# Nanobody variants against a bacterial acyl carrier protein

Target, bacterial acyl carrier protein: MTDTTVGRVSEVVAHVLELDVRTLDADTRLFGALPELDSLAVLELIAALEDRFGFVFDPDDVSGDAFESIGTLAALVDSRL

Starting nanobody, numbered sequentially: QVQLQESGGGLVQAGGSLRLSCAASERTLFSAIVGWYRQAPGKEREFVATINPLGITDYADSVKGRFTISRDNAKNTVYLQMNSLKPEDTAVYYCAAILYRGGRLYEYWGQGTQVTVSS

Backbone model:
Amino acid sequence: MTDTTVGRVSEVVAHVLELDVRTLDADTRLFGALPELDSLAVLELIAALEDRFGFVFDPDDVSGDAFESIGTLAALVDSRL
Amino acid sequence: QVQLQESGGGLVQAGGSLRLSCAASERTLFSAIVGWYRQAPGKEREFVATINPLGITDYADSVKGRFTISRDNAKNTVYLQMNSLKPEDTAVYYCAAILYRGGRLYEYWGQGTQVTVSS
């Protein structure tokens, strides 16, 4: 996980959820913590991350643990680059 | 095209259990919202349960505590475990999936599986 990946994931999250990216950091909790992250937003976020980083999620990648925070999500993204 | 196939329906006595399966033709259910719906003769189709990609579930009040939705991503299959079945659970059960592709939401339905609960 790198600071660059955290920043890029934060931009995608902010765009999809219509949040201010300046309020986001690696410790920002996602799954179970943001009302904006409803079931449809989850579908959109998955697609947006795939488009932004040029990869396709594996079934084992998509979980509440991986989406717990921006930091955990950035670590997952890094492992696929 | 995504095709959904339900299985596991049948005749069961009240108080019994069944497990329904919904298998997809493509490896797509891990990133979908998948749900179970049911329709009894002469009634409108009603919501039973859903599960989203992150494992968040929702249930109709009439089935809470008796039914459990789950997903096995390795098998590309979603299950509905139905316990403590009642005659009023008699219906055709449909699997449905919502997928996000190319900036659009797509909704797919299975053909249904009959569940009959005898008194």
């Amino acid at each position: 996980m790198t600071d660059t990946t955290v920043g890029r994931v934060s931009e995608v999250v902010a765009h999809v959820l219509e949040l201010d990216v300046r309020t986001l950091d690696a410790d920002t909790r996602l799954f179970g913590a943001l009302p904006e992250l409803d079931s449809l937003a989850v579908l959109e976020l998955i697609a947006a991350l795939e488009d932004r980083f040029g990869f396709v999620f594996d079934p084992d990648d998509v979980s509440g643990d991986a989406f717990e925070s921006i930091g955990t999500l950035a670590a997952l993204v890094d492992s696929r680059l | 095209q995504v095709q959904l196939q339900e299985s596991g329906g049948g005749l069961v006595q009240a108080g019994g259990s069944l497990r329904l399966s919904c298998a997809a033709s493509e490896r797509t259910l891990f990133s979908a919202i998948v749900g179970w719906y049911r329709q009894a003769p002469g009634k409108e189709r009603e919501f039973v349960a859903t599960i989203n990609p992150l494992g968040i579930t929702d249930y109709a009040d009439s089935v809470k505590g008796r039914f459990t939705i789950s997903r096995d991503n390795a098998k590309n299959t979603v299950y509905l475990q139905m316990n403590s079945l009642k005659p009023e659970d008699t219906a055709v059960y449909y699997c449905a999936a919502i997928l996000y592709r190319g900036g659009r939401l797509y909704e797919y339905w299975g053909q249904g599986t009959q569940v009959t609960v005898s008194s």

All structures and binding effects are computed estimates that await experimental confirmation.

## Trial 1: F30L

The replacement F30L alters binder Phe30 in CDR1, which rests against target Phe57, Asp58, Pro59 and Val62. In silico, affinity declines relative to the starting design, which remains the baseline (the best design so far). Leucine reaches only target Pro59, suggesting that spanning this patch takes a broad ring.

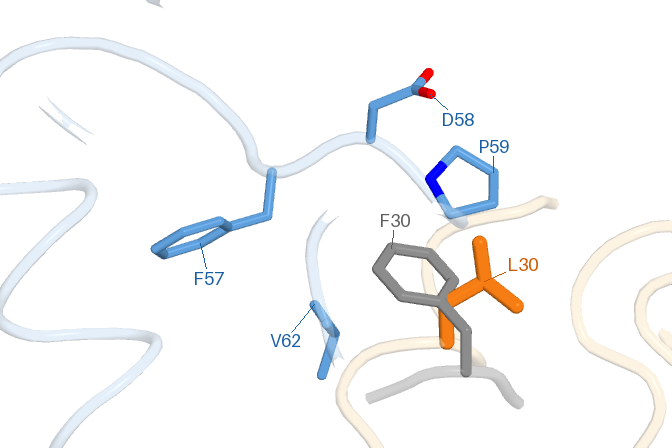
F30L is shown near target Phe57, Asp58, Pro59 and Val62, with the old side chain gray, the new orange and target residues blue. The close-ups each come from a single predicted structure, whose polar contacts are dashed; the description keeps to bonds found in a majority of the models.

## Trial 2: P53F and I98M

Binder Pro53 in CDR2 lies against the target's helical Val42, Leu43 and Ile46, while Ile98 in CDR3 grazes target Leu43. Of the baseline and the P53F/I98M variant, the better predicted binder is the baseline, by far. The variant has no reliable modelled placement. Phenylalanine may crowd the helix or reshape CDR2, although neither replacement is tested alone.

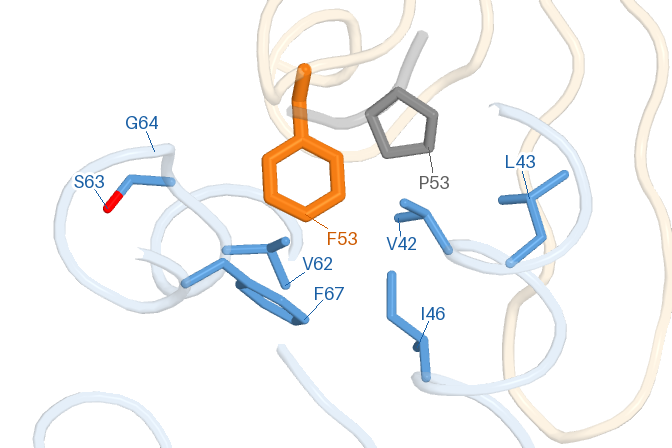
P53F is shown near target Val42, Leu43 and Ile46.

## Trial 3: F30V and S31Y

In CDR1, Phe30 covers the patch around target Pro59, and Ser31 brushes target Leu43 and Ile46. With F30V and S31Y, the nanobody is predicted to bind less tightly than the baseline. Its Tyr31 meets target Ile46, Phe57 and Val62 and hydrogen-bonds to the Phe57 backbone, but its Val30 keeps only Pro59. Losing the phenylalanine may outweigh those gains.

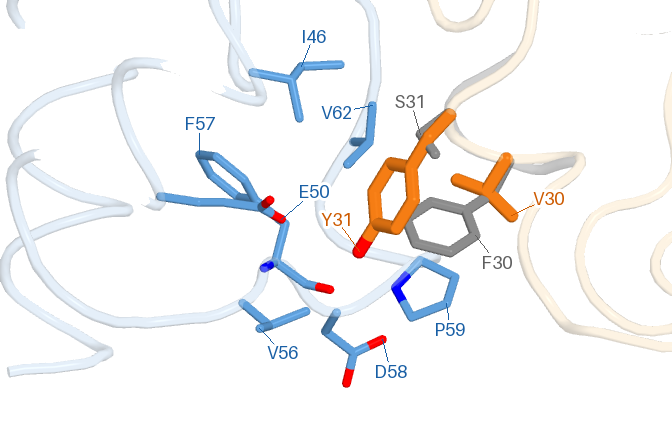
F30V and S31Y are shown near target Ile46, Phe57, Pro59 and Val62.

## Trial 4: I98L and L99V

In CDR3, Ile98 just reaches target Leu43, and Leu99 has no persistent target contact. In silico, the I98L/L99V variant's affinity is about on par with the baseline, which is retained. Binder Leu98 grazes target Leu40 and Leu43, while binder Val99 stays unengaged. These conservative replacements are probably too peripheral to matter.

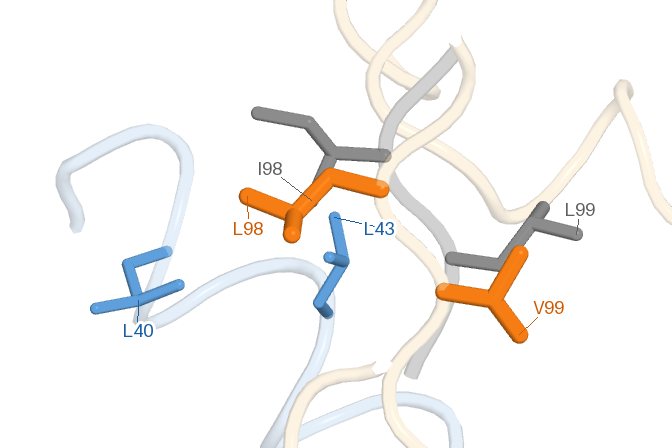
I98L and L99V are shown with target Leu40 and Leu43.

## Trial 5: F30M and Y100L

Binder Phe30 occupies the target's Pro59 patch, and Tyr100 in CDR3 lies along the target helix at Leu43, Glu44 and Ala47. Between the baseline and the F30M/Y100L variant, the prediction favors the baseline. Methionine retains only target Pro59 and leucine loses target Ala47, although binder Leu54 gains target Val62. Reduced coverage at either formerly aromatic position could explain the decline.

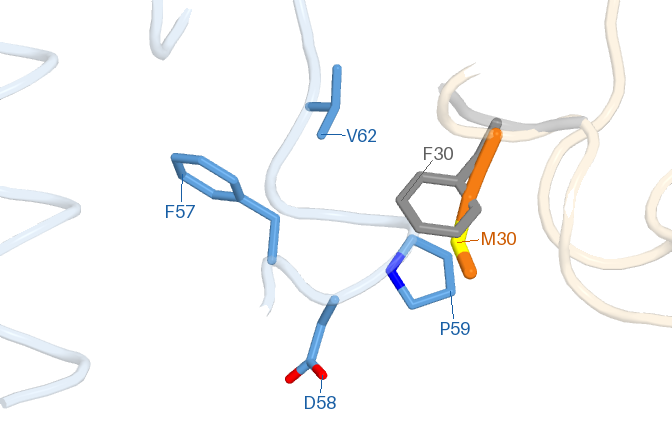
F30M is shown near target Phe57, Asp58, Pro59 and Val62.

## Trial 6: F30I and L54H

Binder Phe30 sits on the target's Pro59 patch, and Leu54 in CDR2 nestles among target Phe31, Val42, Ser63 and Phe67. With F30I and L54H, the nanobody is expected to bind far less tightly than the baseline. No dependable complex emerges. Polar histidine may suit this largely hydrophobic pocket poorly, and losing the CDR1 ring may also contribute.

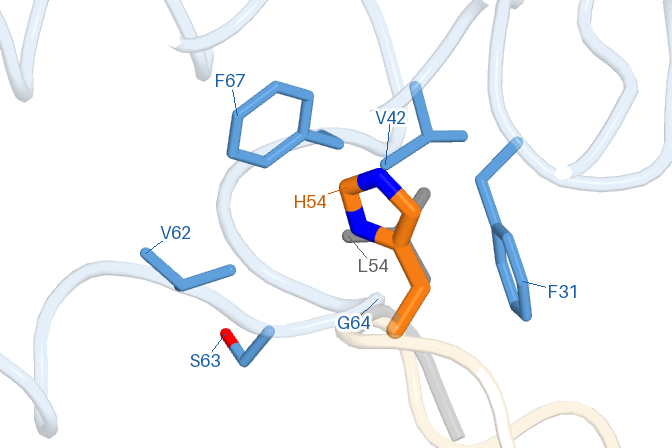
L54H is overlaid on the baseline pose near target Phe31, Val42 and Phe67.

## Trial 7: L54Y and I56V

In CDR2, Leu54 fills the hydrophobic pocket, and Ile56 leans on target Phe31. In silico, the L54Y/I56V variant's affinity falls far below the baseline's. Its position on the target is uncertain. Tyrosine may be too large for the pocket, and valine may cover target Phe31 less well.

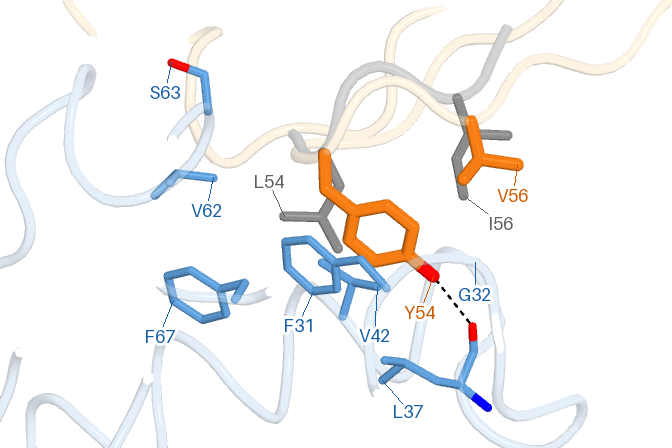
L54Y and I56V are shown near target Phe31, Val42 and Phe67.

## Trial 8: N52T and L54I

Binder Asn52 in CDR2 hydrogen-bonds to target Ser39, and binder Leu54 sits in the pocket. Of the baseline and the N52T/L54I variant, the baseline is much the better predicted binder. The new contacts cannot be assigned reliably. Both new side chains branch next to the backbone, which might distort a closely fitted loop.

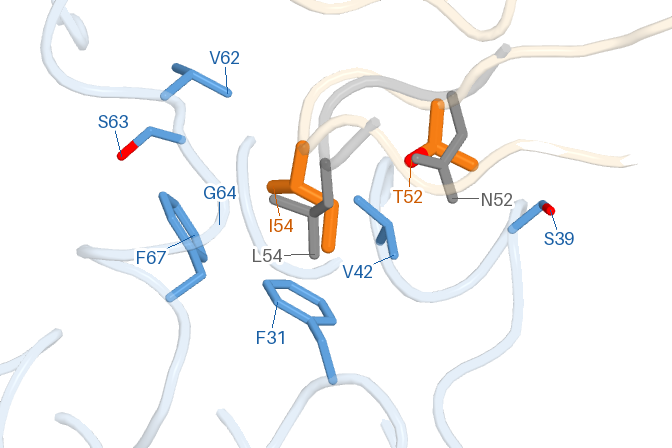
N52T and L54I are shown near target Phe31, Ser39, Val42 and Phe67.

## Trial 9: N52H and L54P

The same binder residues change, Asn52 at target Ser39 and Leu54 in the pocket. With N52H and L54P, modelled binding is far weaker than the baseline's. No convincing arrangement results. Proline may constrain the backbone and underfill the pocket, while histidine may disrupt the hydrogen bond.

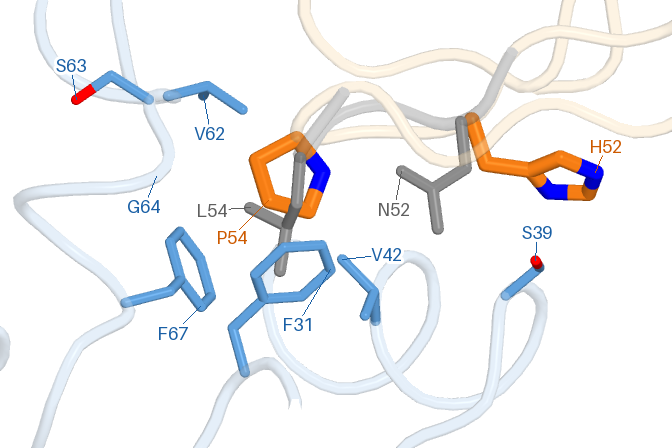
N52H and L54P are shown near target Phe31, Ser39, Val42 and Phe67.

## Trial 10: R27W

Binder Arg27 in CDR1 makes glancing contact with target Pro59. In silico, the R27W variant's affinity declines relative to the baseline. Tryptophan finds no lasting partner, while binder Leu54 gains target Val62. These small shifts do not explain the decline.

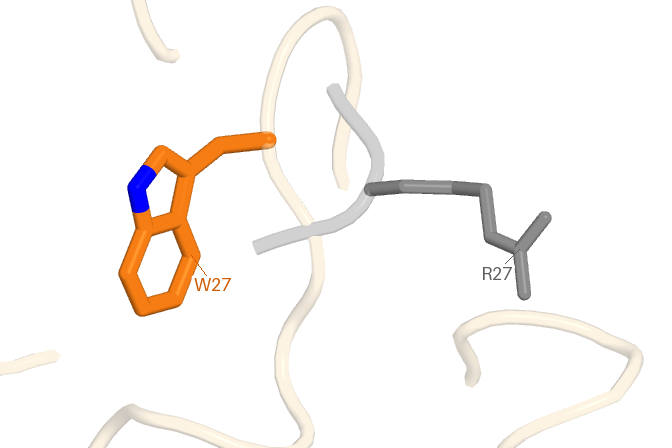
R27W is shown with the old binder overlaid on the new pose and no target residue close enough to draw.

## Trial 11: G55D and L105F

Gly55 in CDR2 has no consistent target contact, and Leu105 in CDR3 touches target Leu40. Of the baseline and the G55D/L105F variant, the better predicted binder is the variant, which becomes the baseline. Binder Phe105 spreads across target Leu40, Leu43 and Glu44, while binder Asp55 remains unengaged. Broader coverage of the helix is a plausible cause, though an indirect contribution from aspartate cannot be excluded.

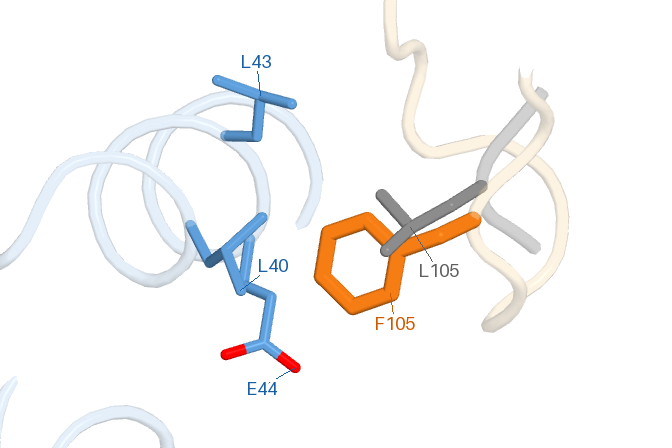
L105F is shown near target Leu40, Leu43 and Glu44.

## Trial 12: N52S

Binder Asn52 touches target Ser39 and hydrogen-bonds to it. With N52S, the nanobody is predicted to bind less tightly than the new baseline. Serine preserves both interactions, so the contacts leave the loss unexplained, although a shorter side chain might have poorer bonding geometry.

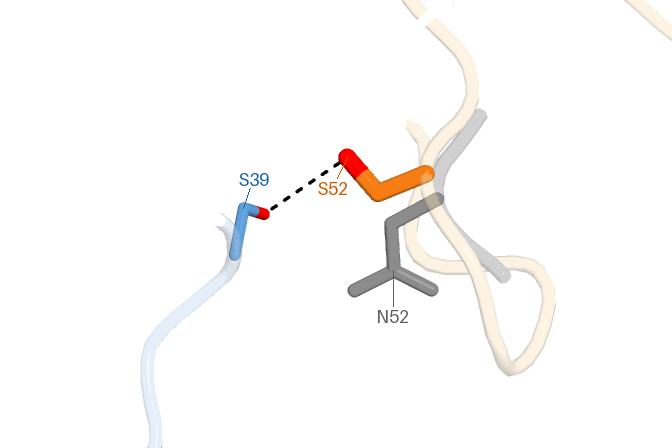
N52S is shown beside target Ser39.

## Trial 13: F30I and I98F

In this baseline, binder Phe30 contacts target Pro59 and Val62, and binder Ile98 skims target Leu40 and Leu43. In silico, the F30I/I98F variant's affinity drops sharply. No trustworthy placement emerges. Isoleucine may cover too little of the Pro59 patch, and the added phenylalanine may crowd CDR3.

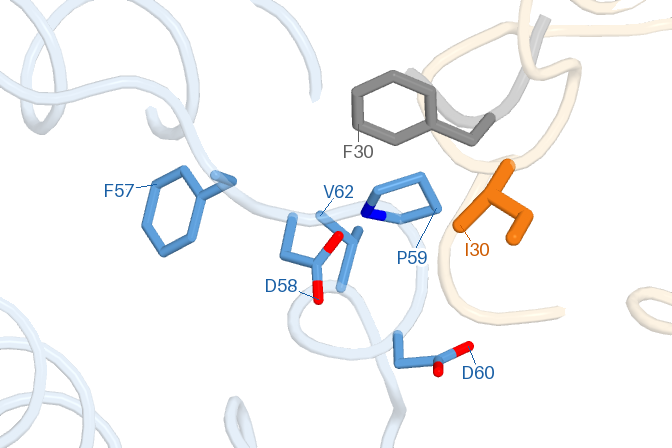
F30I is shown near target Phe57, Pro59 and Val62.

## Trial 14: F30T and Y100I

Binder Phe30 meets target Pro59 and Val62, and binder Tyr100 meets target Leu43, Glu44 and Ala47. Between the baseline and the F30T/Y100I variant, the prediction strongly favors the baseline. The variant's binding geometry is unresolved. Exchanging both rings for smaller, branched side chains probably removes too much packing surface.

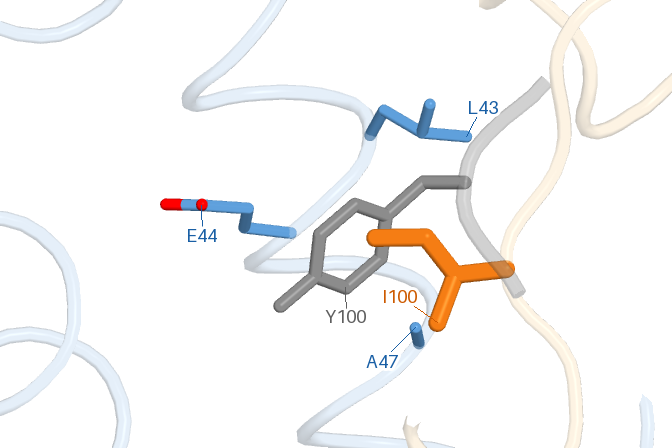
Y100I is shown near target Leu43, Glu44 and Ala47.

## Trial 15: F30L

Binder Phe30, against target Pro59 and Val62, is replaced alone in the baseline carrying G55D and L105F. With F30L, the nanobody is expected to bind less tightly. Leucine keeps only target Pro59, and the binder's framework Asn73 loses its contact with that proline. As in trial 1, hydrophobicity alone seems insufficient here.

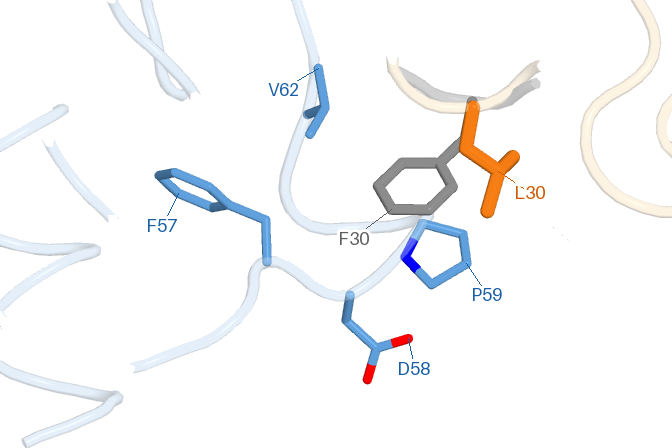
F30L is shown near target Phe57, Asp58, Pro59 and Val62.

## Trial 16: I33T and L54I

Ile33 in CDR1 rests on target Ser39, Leu40 and Leu43, and binder Leu54 fills its pocket, now including target Val62. In silico, the I33T/L54I variant's affinity falls steeply from the baseline. Its contacts are too uncertain to describe. Threonine may weaken hydrophobic packing, and isoleucine may have an unsuitable shape despite matching leucine in size.

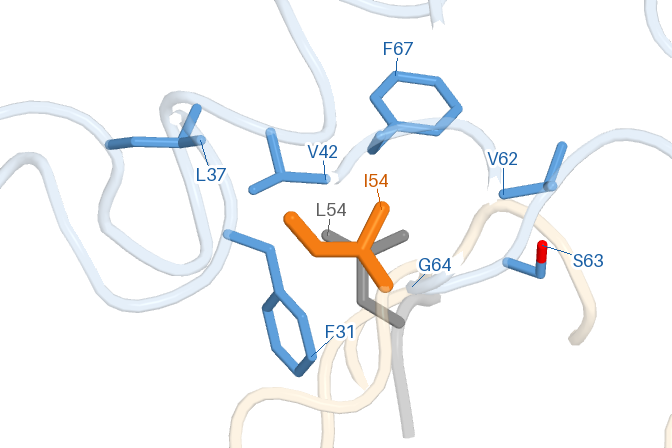
L54I is shown near target Phe31, Val42, Val62 and Phe67.

## Trial 17: R27N and N52D

Binder Arg27 now lies against target Pro59, and binder Asn52 hydrogen-bonds to target Ser39. Of the baseline and the R27N/N52D variant, the better predicted binder is the variant, and both replacements carry forward. Binder Asn27 only brushes the proline, while binder Asp52 keeps the hydrogen bond. A carboxylate may accept that bond more strongly than an amide, but the two replacements' effects are not separated.

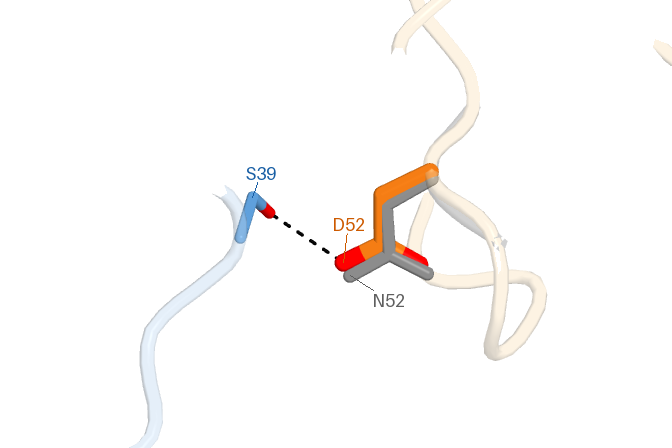
N52D is shown beside target Ser39.

## Trial 18: S31K

Binder Ser31 in CDR1 scarcely reaches target Leu43 and Ile46. With S31K, the nanobody is predicted to bind more tightly, and this variant becomes the baseline. Lysine lies along target Ile46 and forms a salt bridge with target Glu50. Its hydrocarbon stem and positive tip likely complement these neighboring hydrophobic and acidic sites on the helix.

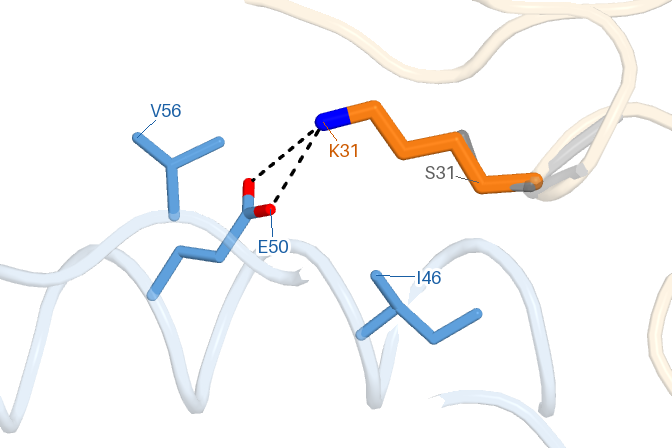
S31K is shown near target Ile46, Glu50 and Val56.

## Trial 19: F30S and Y100L

Binder Phe30 spans target Phe57, Asp58, Pro59 and Val62, and binder Tyr100 covers target Leu43, Glu44 and Ala47. In silico, the F30S/Y100L variant's affinity declines greatly relative to the baseline. Leucine retains tyrosine's partners, but serine keeps only target Pro59. Binder Lys31 gains packing and a backbone hydrogen bond with target Phe57, apparently too little to offset the lost aromatic surface.

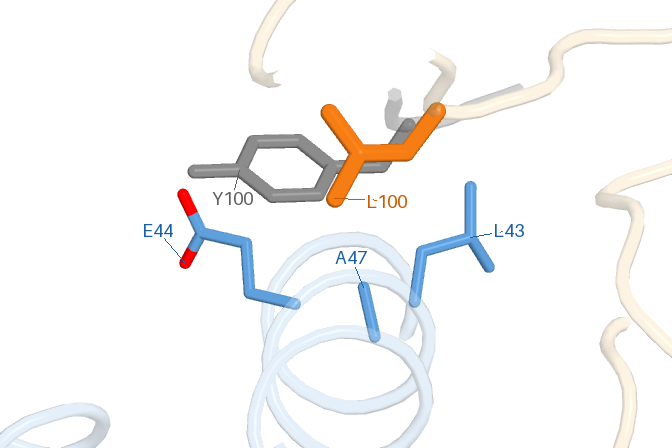
Y100L is shown near target Leu43, Glu44 and Ala47.

## The design with R27N, S31K, N52D, G55D and L105F

The best design overall comes from trial 18 and is predicted to bind far better than the start, with a confidently modelled interface.

Final sequence: QVQLQESGGGLVQAGGSLRLSCAASENTLFKAIVGWYRQAPGKEREFVATIDPLDITDYADSVKGRFTISRDNAKNTVYLQMNSLKPEDTAVYYCAAILYRGGRFYEYWGQGTQVTVSS

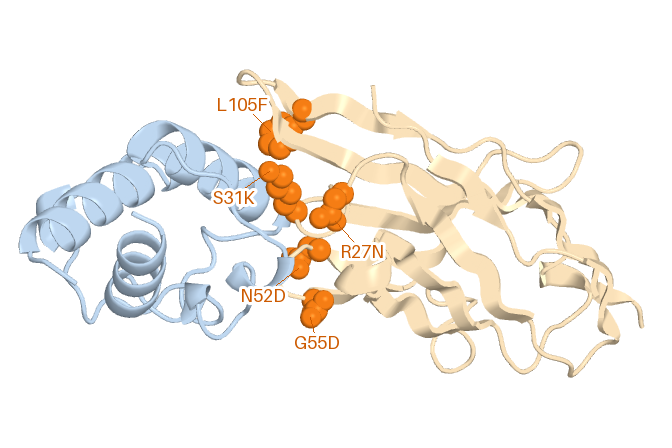
The final complex is shown with the target pale blue, the binder pale orange and side chains that differ from the start as orange spheres.

The predictions favor a largely hydrophobic interface. Binder Phe30 covers the target's Pro59 patch, while binder Ile33, Pro53, Tyr100 and Phe105 line the target helix between Ser39 and Ala47. Binder Leu54 fills the pocket around target Phe31, Val42 and Phe67, supported by binder Ile56. The favored polar residues are lysine at binder position 31, reaching target Glu50, and aspartate at 52, hydrogen-bonding to target Ser39. Of the retained replacements, only S31K is tested alone.

The predictions argue against removing the ring at binder position 30, where even leucine fares worse, and against serine at 52 or tryptophan at 27. Every variant altering binder Ile33, Pro53, Leu54, Ile56 or Tyr100 also loses ground, although always with a second replacement present. Overall, they favor preserving the shape of these hydrophobic side chains and placing charged groups where the target offers a specific partner.